The binder covers a mostly helical patch on a bacterial carrier domain-containing protein, where isoleucine, leucine, proline and phenylalanine side chains lie among aspartates and glutamates.

The target's sequence is: MIPLKEQIRAFVVESFLFGDTTRTIADDASLIENDIIDSTGILELVTFVEDSFGITVGDAEILPANFDSISKVAAFIASKRSATGPIAAVA

The starting design, an 83-residue minibinder, is: MSLREYVLEEFKEVLKDVKTEDDFRKTVEETKTPDFVKNFKKKFEDFLKENGIKMSKIEKEFELAIIFRMMKTGSLKEIKELQ

Predicted complex (target, then binder):
Amino acid sequence: MIPLKEQIRAFVVESFLFGDTTRTIADDASLIENDIIDSTGILELVTFVEDSFGITVGDAEILPANFDSISKVAAFIASKRSATGPIAAVA
Amino acid sequence: MSLREYVLEEFKEVLKDVKTEDDFRKTVEETKTPDFVKNFKKKFEDFLKENGIKMSKIEKEFELAIIFRMMKTGSLKEIKELQ
């Protein structure tokens, strides 16, 4: 079983750190302030979340509180999974 | 002029030859190039300054992401309606 944060970390490492597992990213570290991602990287992360976890991310949900750290992405996914399914995502 | 209207006006030159939704989506995908993003980010920052809008580094990147996402996922008609 792979924890949600570790799935997100793996994507970040592969996509933005070019597979460099020697770089440590604290769970709460800002991805923007640490120059790990930029605006296009945020979109790649959102796409990953949608594709890998089967949830829909609205434009209004693309917020620092939801996406600017590994912990925030994990919390966002968890909140969407408890309230989200194909039926709950209609609108 | 809203921020999203500003973004669309700057993007219009890229869109001027786009005739179909498929052409539009290909063109928007190409806006992820480093040069376009860099130049657009500069213009976006100038827009914020000219309008007295204060945003942190984090806020700016997220607002840009939302704008690019809207361009990528929006229909050609929806984007033109911002005019």

Every structure and every verdict on binding here is computed, not measured. The binder meets the target mainly through its fourth helix. Each mutant is made from the template, meaning the best design so far, and is compared with it. Residues belong to the binder unless identified as the target's.

In which direction, if any, does K12P/E63K/E81I move predicted binding? K12, E63 and E81 sit in helices 1, 4 and 5, none in steady contact with the target.

There is no clear shift, and the template stays. I81 now rests against target D59, while P12 and K63 remain out of contact. A hydrocarbon side chain probably has little to gain from an acidic neighbour.

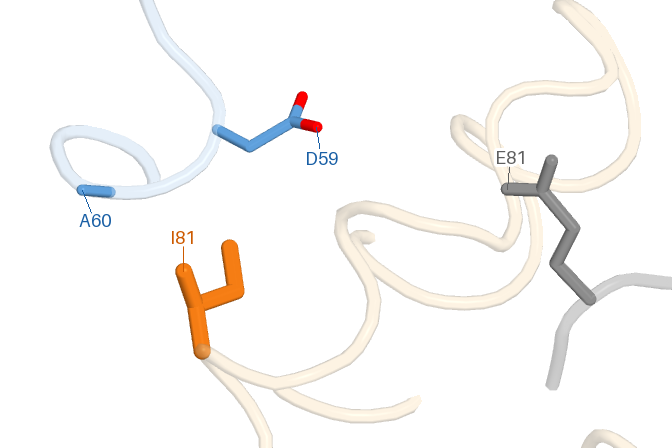
E81I near target D59 and A60, with the old binder laid onto the new pose, the old side chain gray, the new one orange and target residues blue. Dashes in these pictures mark polar contacts in a single prediction; the description keeps to bonds found in a majority of the models.

M70, in helix 4, only grazes target D59. Would M70K be expected to disrupt binding?

No, predicted binding improves, and this mutant becomes the template. K70 forms a salt bridge with target D59. Lysine is long and flexible like methionine, and its positive tip likely turns a marginal contact into a useful one.

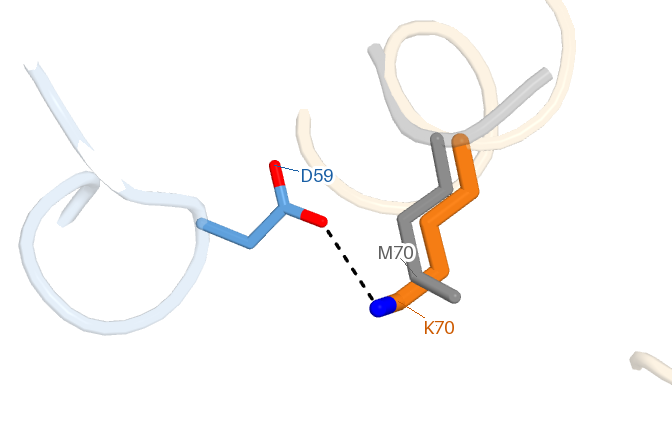
M70K beside target D59.

In helix 4, I58 touches target I32, E33, P64 and D68; F62 lies against target I42, I62, L63, P64, F67 and D68; and A65 meets target S39, I42 and L43. Is predicted binding preserved in I58N/F62S/A65Y?

No, it falls sharply, and the swaps are dropped. The binder cannot be placed reliably, so its new contacts are unknown. Smaller polar residues at 58 and 62 may give up hydrophobic packing, and tyrosine may overfill the space at 65, but these effects cannot be separated.

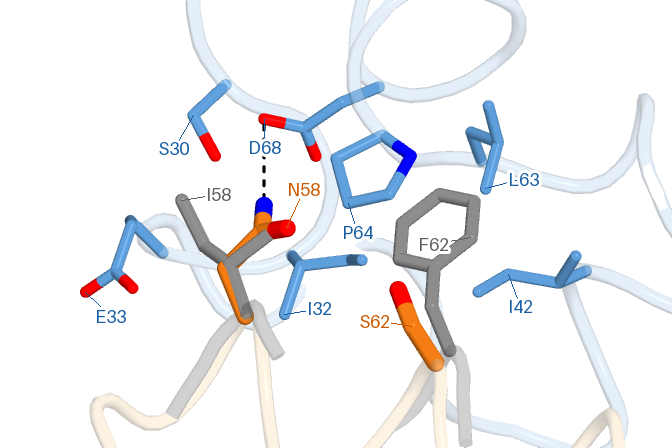
I58N and F62S with target I32, E33, I42, L63, P64 and D68.

Does F62M/F68V make the binder less effective in the model? F62 occupies the hydrophobic patch around target I42, I62 and F67, and F68, further along helix 4, touches target S39.

Yes, predicted binding is weaker, so the template stands. M62 keeps the ring's partners, V68 meets target L43 instead of S39, K70 settles against target D59, and V37 in helix 3 leaves target T40. Flexible methionine may fill the patch less snugly than a flat ring, though the smaller residue at 68 could also contribute.

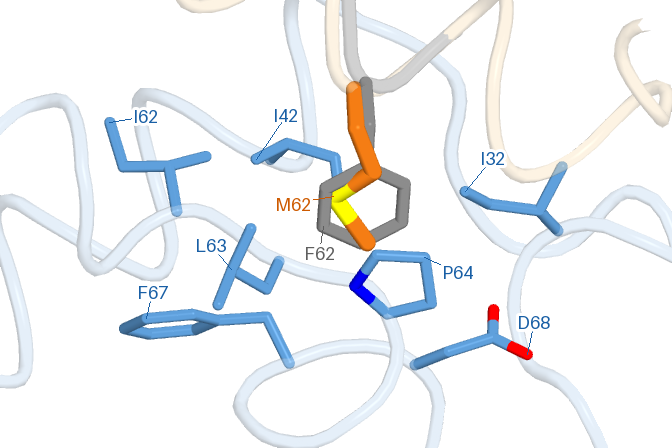
F62M among target I42, I62, L63, P64 and F67.

A65 sits against target S39, I42 and L43. A turn later, R69 lies along target L43 and I62, forms salt bridges with target E50 and D59, and hydrogen-bonds to the backbone of target V57. Is A65L/R69L predicted to harm or help the complex?

It is predicted to do severe harm and is set aside. No dependable binding geometry emerges. Leucine may be too bulky where alanine fits, and it cannot make polar contacts at 69, but the pair does not show which change matters.

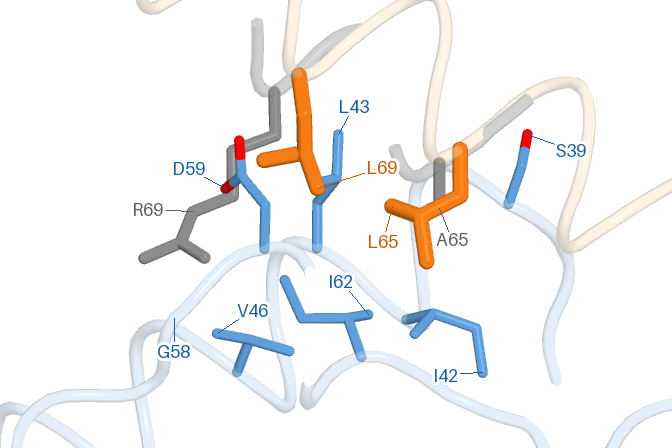
A65L and R69L with target S39, I42, L43, D59 and I62.

Is E61K/L64H expected to keep, gain or lose binding? In helix 4, E61 touches target I32 and D38 and hydrogen-bonds to the backbone of target S39, a residue that L64 only brushes.

It is likely to lose a great deal, and the template is unchanged. K61 still touches target I32 and has a backbone hydrogen bond with target S39, but leaves target D38. H64 remains marginal, and V37 loses target T40. These modest changes do not explain so large a drop.

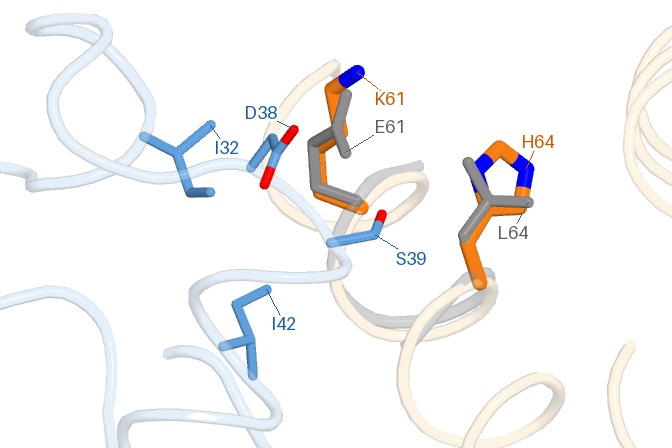
E61K and L64H near target I32, D38, S39 and I42.

K57, in helix 4, rests on target I32 and forms a salt bridge with target D35, while E61 meets target I32, D38 and S39. Which way, if at all, does K57H/E61G shift predicted binding?

It shifts downward, so neither swap is kept. H57 retains target I32 without the salt bridge, and G61 hardly reaches the target, although F68 gains target T40 and K72 gains target L43. The lost charge pair, or glycine's tendency to loosen a helix, could account for the decline.

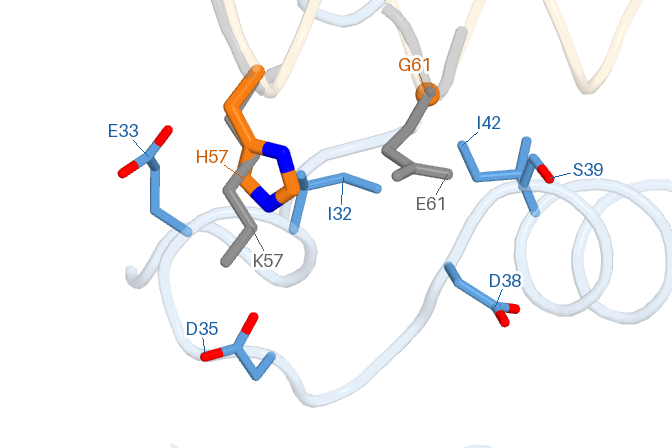
K57H and E61G with target I32, D35, D38 and S39.

Would Y6W/K72Y disrupt the modelled binding? Neither Y6 in helix 1 nor K72 in helix 4 has a steady target contact in the template.

No, it enhances predicted binding, and both swaps enter the template. Y72 lies against target L43, while W6 stays off the interface. Elsewhere, K41 forms a salt bridge with target D38, and F68 reaches target T40. An aromatic ring covering leucine is a plausible cause, though an indirect effect of W6 cannot be excluded.

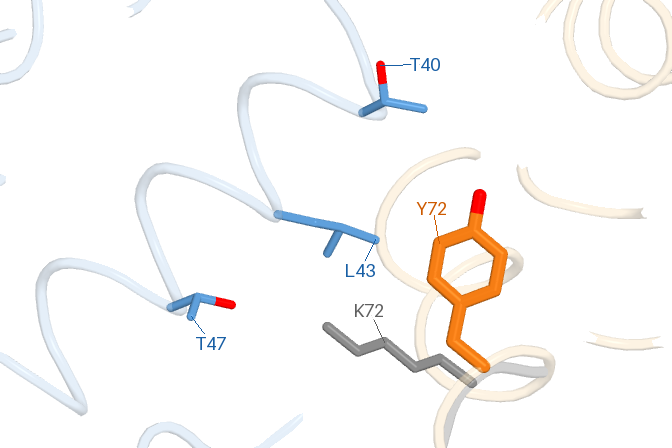
K72Y with target T40, L43 and T47.

F11, in helix 1, has no lasting target contact; I58 touches target I32, E33, P64 and D68; and E61 meets target I32, D38 and S39. Does F11K/I58E/E61Q preserve predicted binding?

No, it is reduced, and the template stays. E58 still touches target I32 and P64 but brings negative charge close to target E33 and D68. Q61 keeps the hydrogen bond to target S39, and F68 loses target T40. Repulsion at 58 is a reasonable explanation, although the other swaps may share the cost.

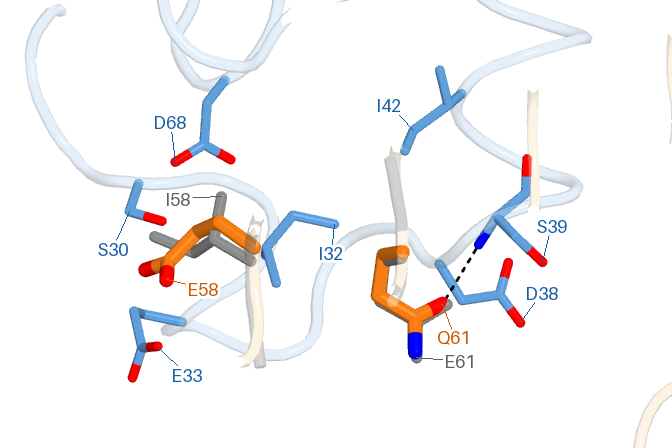
I58E and E61Q with target I32, E33, D38, S39 and D68.

Is K41E/E61S predicted to make the binder less effective? K41, in helix 3, pairs with target D38, and E61 contacts target I32, D38 and S39.

No, it is about equally effective in the model, and the template is retained. E41 loses the salt bridge and merely skims target S39, while S61 keeps only target I32. Apparently neither that bridge nor the glutamate's hydrogen bond to target S39 is essential.

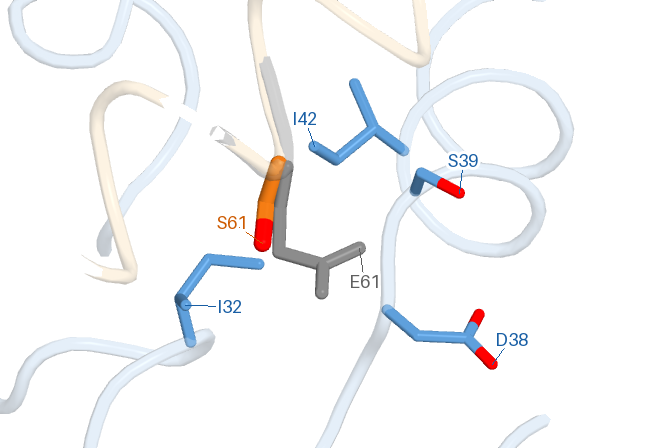
E61S near target I32, D38, S39 and I42.

I58 lies among target I32, E33, P64 and D68, whereas M71, also in helix 4, makes no steady contact. Is I58R/M71F harmful or helpful to the modelled complex?

It is roughly neutral and is not carried forward. R58 keeps target I32 and P64 and forms salt bridges with target E33 and D68, but also approaches the positive charge of target K72. F71 makes no contact, K57 gains target E33, and K41 loses its bridge to target D38. Gains and costs may simply cancel.

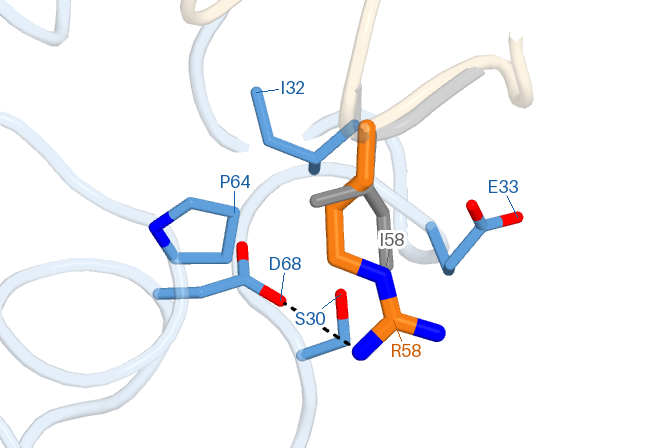
I58R among target I32, E33, P64 and D68.

Should E61Q/F62L/I66L be expected to keep, gain or lose binding? E61 meets target I32, D38 and S39; F62 spans target I32, I42, I62, L63, P64, F67 and D68; and I66, a turn along, touches target I62.

It is likely to lose binding, so the template holds. Q61 keeps the glutamate's contacts, L66 adds target D59, and K57 adds target E33. L62, however, no longer reaches target I32, F67 or D68. Incomplete filling of the patch seems the likeliest cause, though F62L is not tested alone.

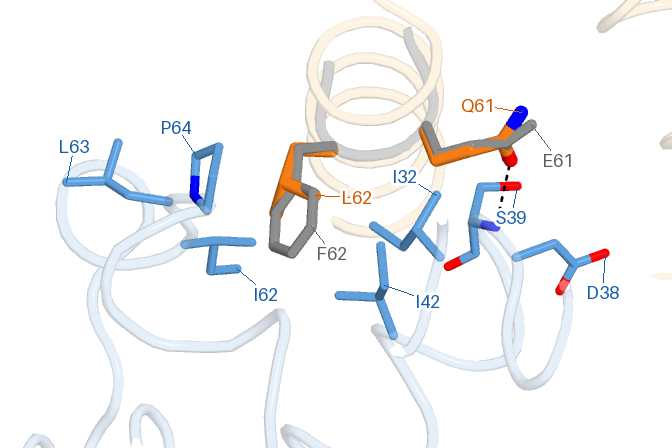
F62L and E61Q with target I32, S39, I42, I62, L63 and P64.

F11 in helix 1, F24 in helix 2 and G74 in a loop all lack steady target contacts. What direction of change, if any, is predicted for F11L/F24R/G74M?

Predicted binding rises greatly, and this mutant becomes the template. None of the new residues holds a target contact either, so the contacts do not explain the gain. The swaps might alter how the fold supports helix 4, but none can be singled out.

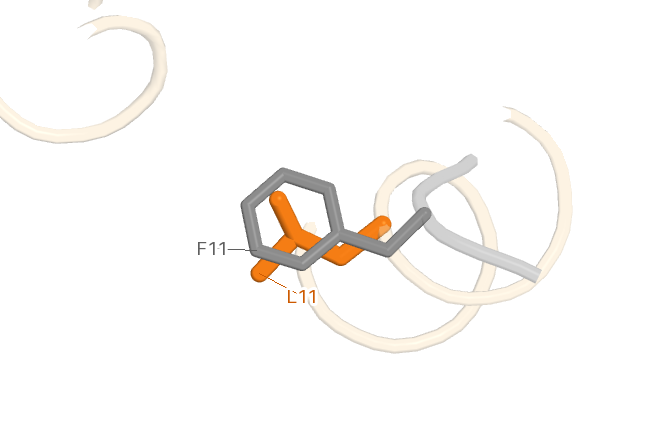
F11L, with no target residue close enough to be drawn.

Would E61D/A65I disrupt predicted binding? E61 touches target I32 and D38 and bonds to the backbone of target S39, while A65 nestles against target S39, I42 and L43.

Yes, severely, and the swaps are discarded. The modelled complex is too uncertain to yield contacts. Branched isoleucine may push helix 4 off the surface, consistent with the mutants carrying tyrosine or leucine at 65, though the shorter acid at 61 may also matter.

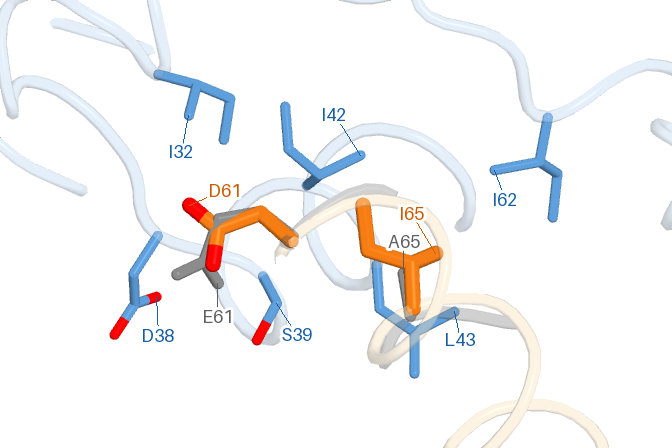
A65I and E61D with target I32, D38, S39, I42 and L43.

R69 touches target L43 and I62, pairs with target E50 and D59, and bonds to the backbone of target V57. Is binding predicted to survive R69H?

Yes, predicted binding is essentially preserved, though the template keeps arginine. H69 still lies against target L43 and I62 and hydrogen-bonds to target D59, which K70 now packs against and I66 leaves. The arginine's salt bridges appear dispensable when packing and a polar contact remain.

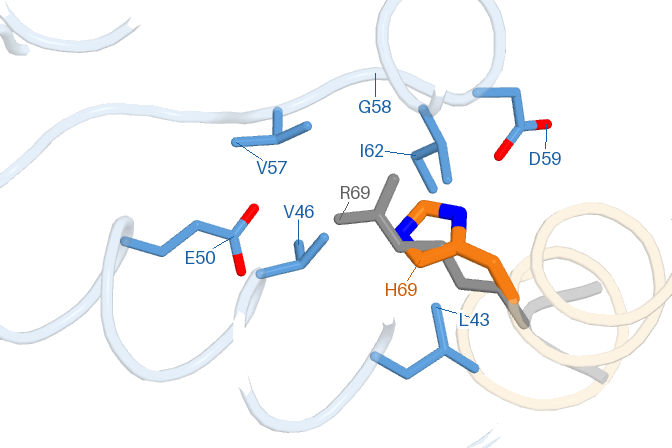
R69H with target L43, E50, V57, D59 and I62.

Does K57M/E61I/F62R render the modelled binder less effective? K57 touches target I32, bonds to its backbone and pairs with target D35; E61 meets target I32, D38 and S39; and F62 fills the hydrophobic patch.

Yes, predicted binding is far weaker, and the template stands. M57 makes only glancing contacts, and I61 rests on target I32 and S39. R62 touches target L63 and bonds to the backbones of target D59 and I62, while I58 loses target I32, E33 and D68. A charged side chain probably suits the patch poorly, and the lost bridge at 57 may add to the cost.

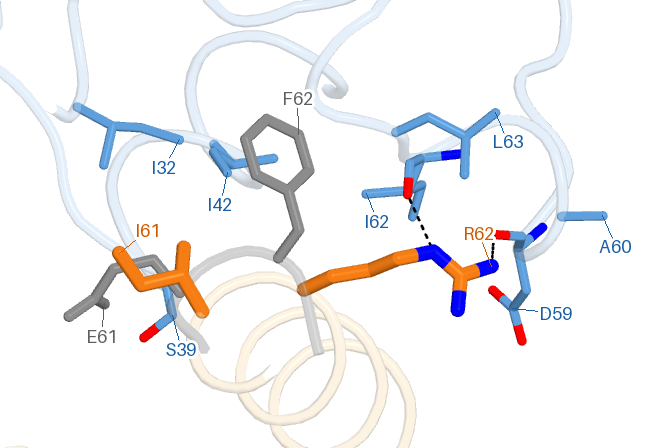
F62R and E61I with target I32, S39, I42, D59, I62 and L63.

The best design overall carries Y6W/F11L/F24R/M70K/K72Y/G74M and is predicted to bind far better than the start. Its sequence is: MSLREWVLEELKEVLKDVKTEDDRRKTVEETKTPDFVKNFKKKFEDFLKENGIKMSKIEKEFELAIIFRKMYTMSLKEIKELQ

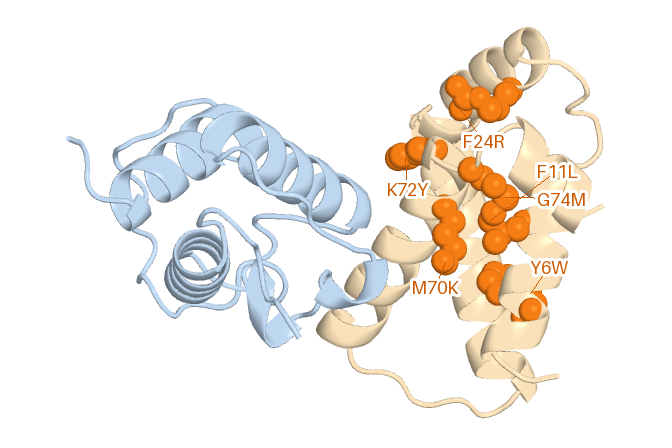
The whole final complex, with the target pale blue, the binder pale orange and the side chains that differ from the start as orange spheres.

Against this target, the predictions favor a helix with phenylalanine at 62, covering the patch around target I42, I62 and F67, and alanine at 65, close against target S39, I42 and L43. Around these they favor isoleucine at 58, with arginine tolerated; arginine or histidine at 69; and tyrosine at 72, over target L43. Lysines suit the acidic edge, most clearly at 70 opposite target D59 and probably at 57 opposite target D35. Position 61 accepts glutamate or serine, and residues away from the interface can matter greatly.

The predictions disfavor losing the ring at 62, adding bulk at 65, placing an acid at 58, and putting lysine or glycine at 61, although each of these warnings rests on mutants with several swaps.